# Side-chain replacements in a minibinder against biotinylated protein TB7.3

The target was the bacterial biotinylated protein TB7.3: MTQEIEVLSEVTGTVWKVLATQGQRLAEGDTIAIIESMKMEIPVESPFAGTIRKLLVSEGQAVAEGAVLAVIERD

The starting minibinder had the sequence: SSPEERRADAEARALIGKMRELLRDPEGLDVPEFYFYFEEAAARMASDEVAEEVMRVFREFSRVRQRNRIRALEEGAAQ

Folding the sequences together gives this model.
Amino acid sequence: MTQEIEVLSEVTGTVWKVLATQGQRLAEGDTIAIIESMKMEIPVESPFAGTIRKLLVSEGQAVAEGAVLAVIERD
Amino acid sequence: SSPEERRADAEARALIGKMRELLRDPEGLDVPEFYFYFEEAAARMASDEVAEEVMRVFREFSRVRQRNRIRALEEGAAQ
């Protein structure tokens, strides 16, 4: 069975860039999005090799800590 | 750099040390305490070098948290 994992923001901030697209295959550590918070550009990384099944945020969107940014199907 | 900037960076580095100490126990990670140190370090850091250190520690924290979530899901699935 494939496992779908929610990728969360670890900070409250604003989505500065979205680098991944729905259907994209990612390696472990690939950047999905970058959150701007406290004058830092904090990358949100894929925790494993997998495929983006849902991308739930857009550039400019405000997100809270714990917000689901993407759903990734693990290889 | 100015004496004020060096003092601010020294304070931020001390907070980075506290964050790293919390990460030595990833399963027992005190998340509220980590965020307190992170926010205090971010408010004090003056140089690009210290800012990069704060970023590196936060990326490690994020990886630990995500690994903990995945492990909990895998343990639930093994029932």
């Amino acid at each position: 069975m494939t496992q779908e994992i929610e990728v969360l923001s670890e900070v409250t901030g604003t989505v500065w860039k979205v680098l991944a697209t729905q259907g994209q295959r990612l390696a472990e550590g690939d950047t999905i999005a970058i959150i701007e918070s406290m004058k830092m550009e904090i990358p949100v990384e894929s925790p494993f090799a997998g495929t983006i099944r849902k991308l739930l945020v857009s550039e400019g969107q405000a997100v809270a800590e714990g917000a689901v940014l993407a759903v990734i199907e693990r290889d | 750099s100015s004496p004020e900037e060096r003092r601010a960076d020294a304070e931020a580095r001390a907070l980075i040390g506290k964050m790293r100490e919390l990460l030595r126990d990833p399963e027992g990670l005190d998340v509220p305490e980590f965020y307190f140190y992170f926010e205090e370090a971010a408010a004090r850091m003056a140089s690009d070098e210290v800012a990069e250190e704060v970023m590196r520690v936060f990326r490690e924290f994020s990886r630990v948290r995500q690994r903990n979530r995945i492990r909990a899901l895998e343990e639930g699935a093994a029932q």

All structures and effects on binding described here were computed, and none was measured.

## Contacts around target E10 and M38

The first candidate combined Y35N and Q66Y. Binder Y35, on helix 2, had hydrogen-bonded to target E65 and the E10 backbone, while Q66, on helix 3, had bonded to the backbone of target E6 and rested against P47. The pair was predicted to weaken binding greatly. N35 only grazed its neighbours, Y66 met target V7, P47 and the L8 backbone, and binder R59 and R69 lost their salt bridges. The lost polar contacts probably mattered, but neither replacement could be blamed alone.

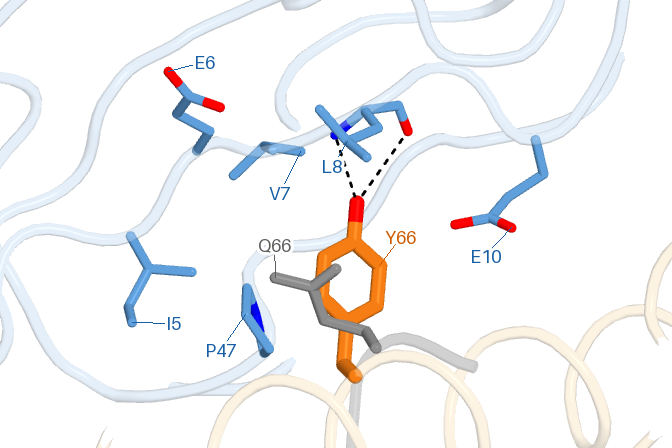
Q66Y beside target E6, V7, L8 and P47, with the old side chain gray, the new one orange and target residues blue. Each close-up shows one of several predicted models, with close polar atoms joined by dashes; the text goes by what most predictions agree on, which may be fewer bonds.

Y35R was next paired with F58Y, which altered a helix 3 ring lying against target E10, V11 and I42. By the model, this candidate was less likely to bind than the baseline, still the starting design. R35 formed salt bridges with target E10 and E65, and Y58 kept the ring's contacts, but binder R65 lost its bridge to E65 and binder Q66 its hydrogen bond. The added hydroxyl may have suited the partly nonpolar site poorly.

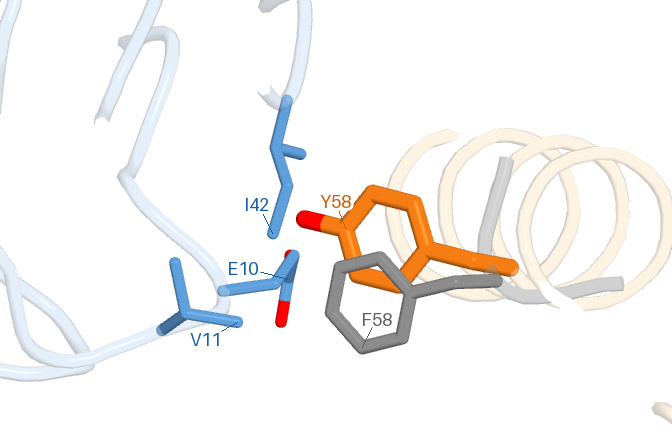
F58Y with target E10, V11 and I42.

E39W replaced a helix 2 residue resting on target M38, and the accompanying L73S a helix 3 residue that only brushed target I5. Together they were expected to hurt. S73 stayed peripheral and W39 still touched M38, but binder F38 and A42 lost that methionine, and binder V54 lost target M40. The bulky indole may have crowded its neighbours away.

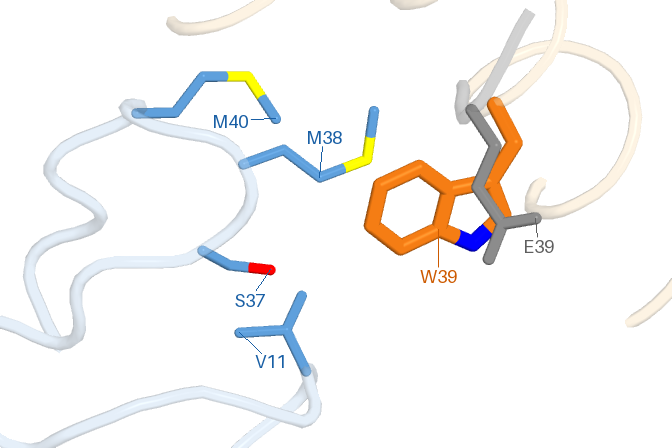
E39W near target V11, S37, M38 and M40.

E39D shortened the same glutamate, while I70A trimmed a helix 3 side chain seated on target I5, P47 and F48. The prediction was strongly deleterious. D39 held no lasting contact, A70 no longer reached P47, and the hydrogen bond from binder Q66 moved from target E6 to L8. Poorer nonpolar packing at either site could have been responsible.

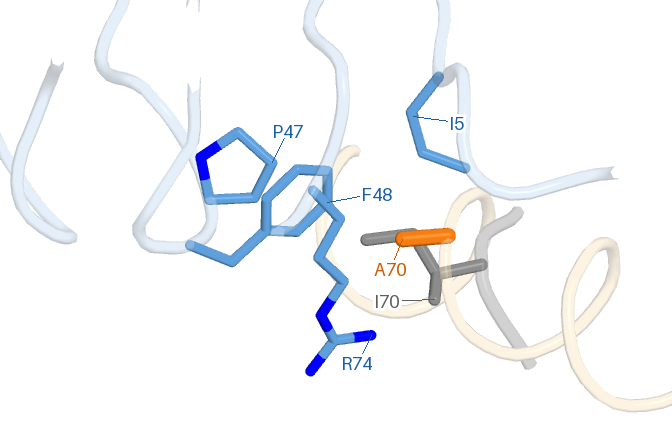
I70A with target I5, P47, F48 and R74.

## Helix 3 near target L8 and M40

E52R reversed the charge of a helix 3 residue that had no stable contact with the target. It was predicted to be neutral and was not kept. The arginine likewise found no partner, consistent with a position outside the interface.

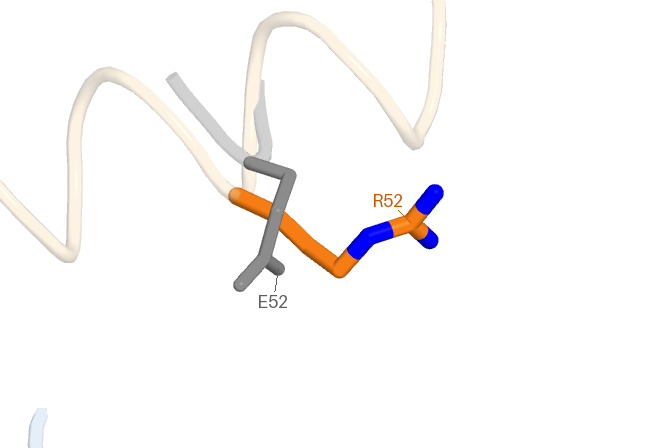
E52R, with no target residue close enough to be drawn.

E39A removed the glutamate beside target M38, and R69D replaced a helix 3 arginine that lay against target L8 and formed a salt bridge with E10. This candidate was far less likely to bind, by the model, and could not be placed reliably on the target. Repulsion between D69 and target E10 was a plausible cause, although there were no dependable contacts to support it.

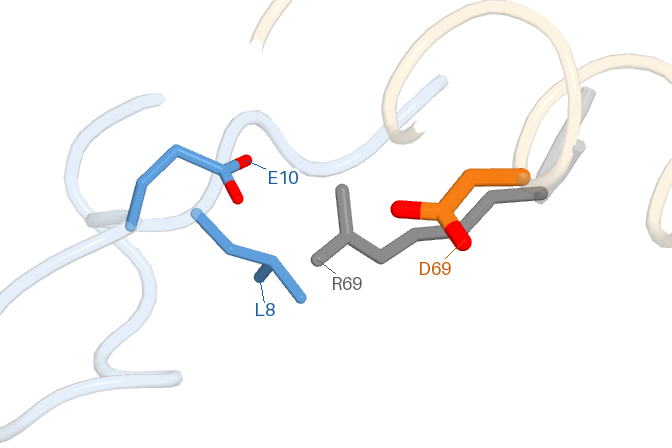
R69D with target L8 and E10.

M55Y put an aromatic ring on helix 3 where methionine had leaned on target M40. A large loss of binding was predicted. Y55 still touched M40, so the contacts did not explain the result; a rigid ring may have fitted less well than a flexible chain.

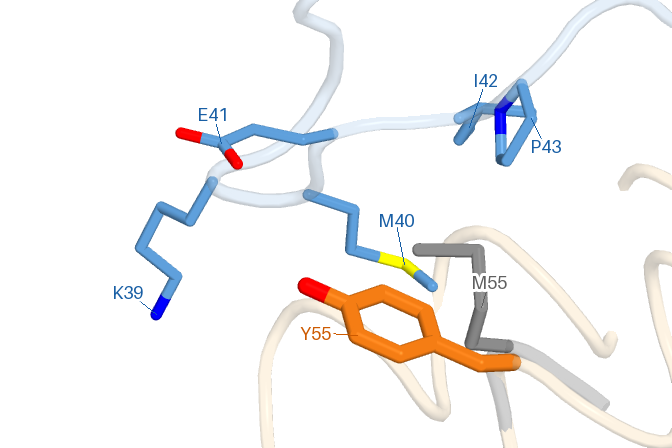
M55Y beside target K39, M40, E41, I42 and P43.

The adjacent binder residue, which also met target M40, was enlarged by V54I. This replacement was predicted to strengthen binding and entered the baseline. Isoleucine kept the same partner, and its extra carbon probably filled the space against the methionine more completely.

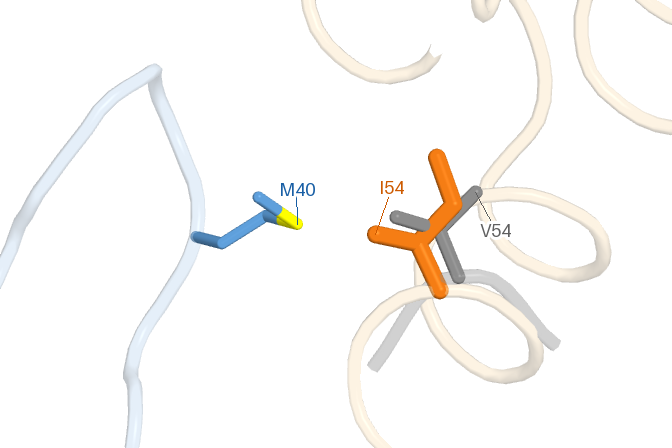
V54I beside target M40.

## The acidic patch and the surface around target I5

Y35R was then made alone, replacing the tyrosine that lay against and hydrogen-bonded to target E10 and E65. Its predicted effect was neutral, so tyrosine stayed. R35 preserved the bond to the E10 backbone and formed salt bridges with both glutamates, apparently an even exchange. This pointed to F58Y as the likelier liability in the earlier pair, although the baselines differed.

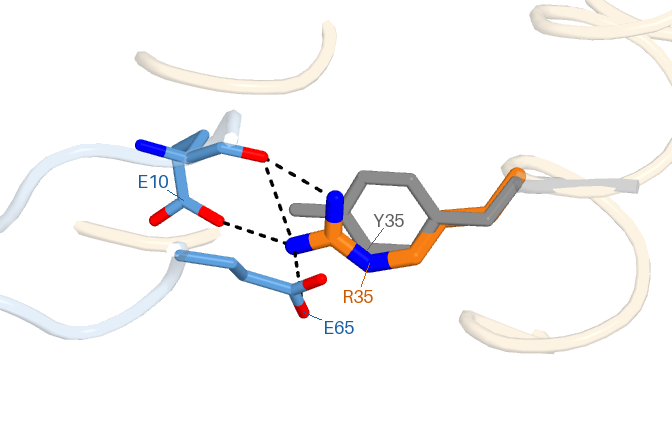
Y35R with target E10 and E65.

R69Y exchanged the arginine spanning target L8 and E10 for an uncharged ring. It was expected to hurt considerably. Y69 touched target I5 instead, binder R65 also lost its hold on E10, and binder Q66 lost its bond to target E6. The arginine therefore seemed to help position this stretch of helix.

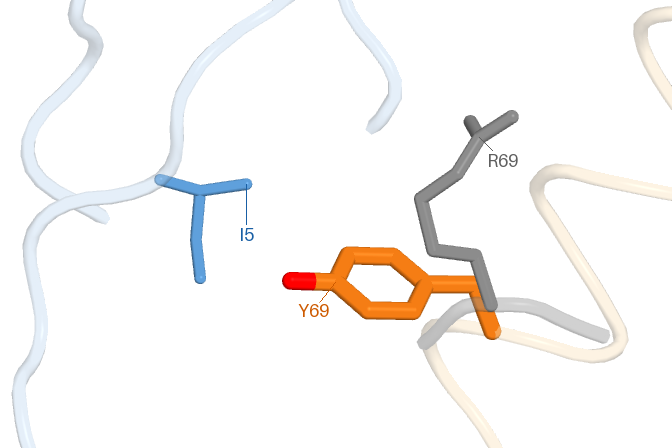
R69Y near target I5, with the old binder laid onto the new pose.

I70T introduced a smaller, polar side chain where isoleucine had covered target I5, P47 and F48. Binding was predicted to weaken. Threonine only skimmed target I5, F48 and R74, suggesting that this patch needed a larger nonpolar partner.

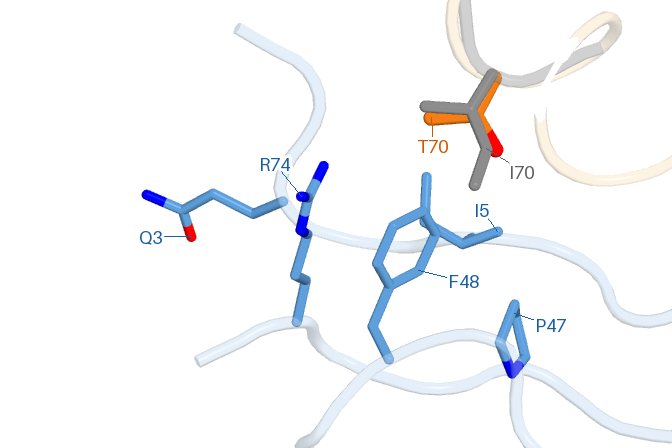
I70T among target Q3, I5, P47, F48 and R74.

Another candidate joined M55H to Q66Y. In the baseline, M55 touched target M40 and E41, and Q66 engaged target P47 and the E6 backbone. The combination was predicted to be highly deleterious. H55 retained only M40, Y66 again met target V7, P47 and the L8 backbone, and binder I70 lost P47. Either ring could have fitted poorly, as both positions had carried rings in earlier unfavorable candidates.

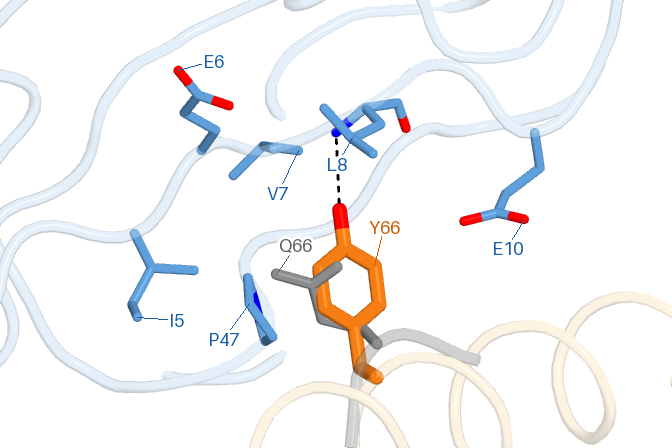
Q66Y with target I5, E6, V7, L8, E10 and P47.

R69A cut the arginine that reached target L8 and E10 back to a methyl group. By the model, binding became much less likely. A69 made no persistent contact, binder R65 again let go of E10, and binder Y35 lost its hydrogen bond to target E65. A new bond from binder S62 to E10 evidently did not compensate. Together with the aspartate and tyrosine variants, this suggested a need for both reach and positive charge at position 69.

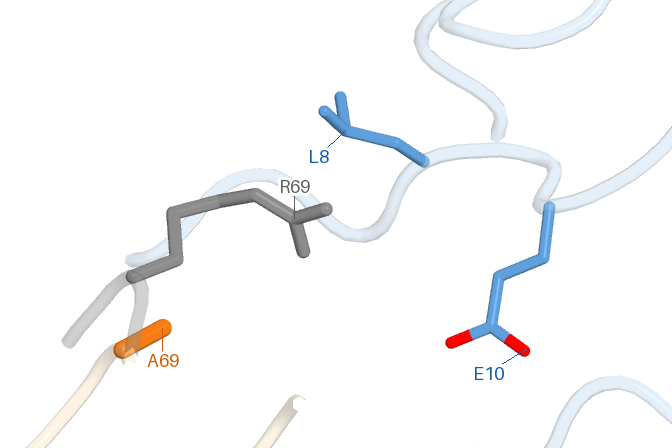
R69A with target L8 and E10.

## Packing around target M40

A51R lengthened a helix 3 residue that had been only just within reach of target M40. The replacement was predicted to be beneficial and joined V54I in the baseline. R51 lay against M40, and binder E39 regained contact with target M38. No new salt bridge appeared, so the gain probably came from packing by the long side chain.

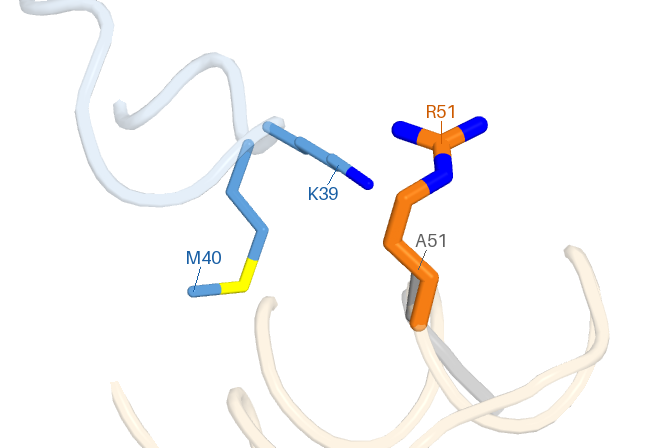
A51R beside target K39 and M40.

M55V and S62A were introduced together on helix 3, where methionine had contacted target M40 and E41 and serine had lightly touched target E10. The pair was expected to help, and both were carried forward. V55 kept only M40, A62 settled against E10, and the packing of binder R59 shifted from target E45 to P43. Compact valine may have fitted better, or alanine may have steadied the helix, but their contributions were not separated.

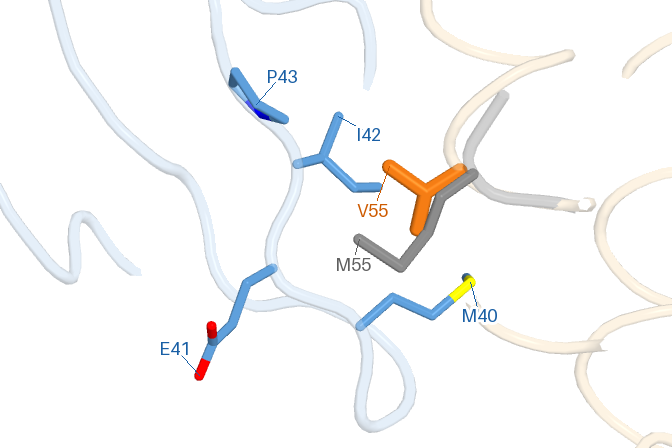
M55V with target M40, E41, I42 and P43.

I54P placed proline within helix 3, at the isoleucine resting on target M40. It was predicted to weaken binding, and isoleucine was retained. P54 still touched M40, but binder R51 no longer did. Proline lacks the backbone NH used in helical hydrogen bonds and may have distorted this turn.

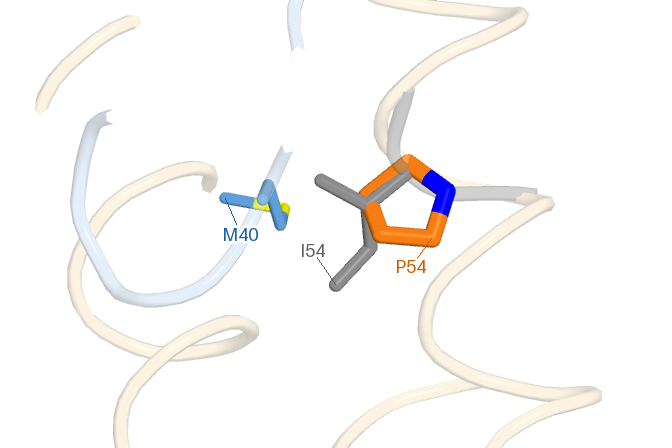
I54P beside target M40.

## The interface as a whole

The best design carried A51R, V54I, M55V and S62A and was, by the model, far more likely to bind than the starting design, with a confidently predicted interface.

Its sequence was: SSPEERRADAEARALIGKMRELLRDPEGLDVPEFYFYFEEAAARMASDEVREEIVRVFREFARVRQRNRIRALEEGAAQ

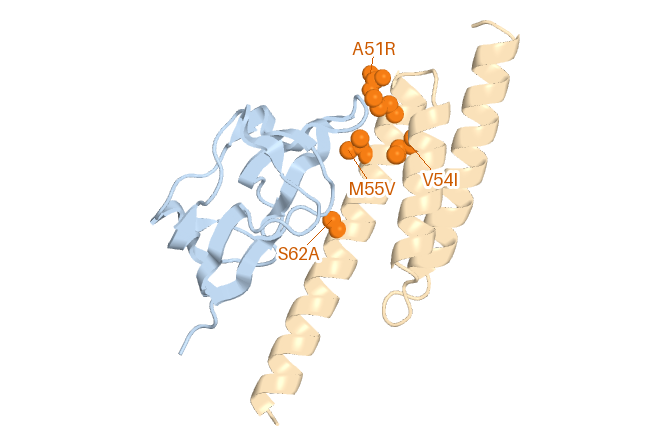
The final complex, with the target pale blue, the binder pale orange and side chains that differ from the start as orange spheres.

The predictions favored a binder that combined close nonpolar packing with positive charge facing the target's glutamates. Target M38 and M40 were covered by binder F38, E39, A42, M45, R51, I54 and V55. Here the preferences were a long side chain at 51, isoleucine over valine or proline at 54, and valine at 55 when accompanied by alanine at 62. Target I5, P47 and F48 appeared to need a sizeable hydrophobic residue such as binder I70.

Around target E10, the favored arrangement held binder F58, A62, R65 and R69, with either tyrosine or arginine at 35 bonding to the target backbone. Binder Q66 bonded to the backbone of target E6. Salt bridges also linked binder R59 and R63 to target E45, and binder E74 to target R74, although these positions were never varied.

The predictions argued most directly against losing binder R69, or placing tyrosine at 55, threonine at 70 or proline at 54. Y35N, F58Y, Q66Y, M55H, I70A, L73S and the replacements of E39 appeared only in unfavorable pairs, so the case for avoiding each was less certain.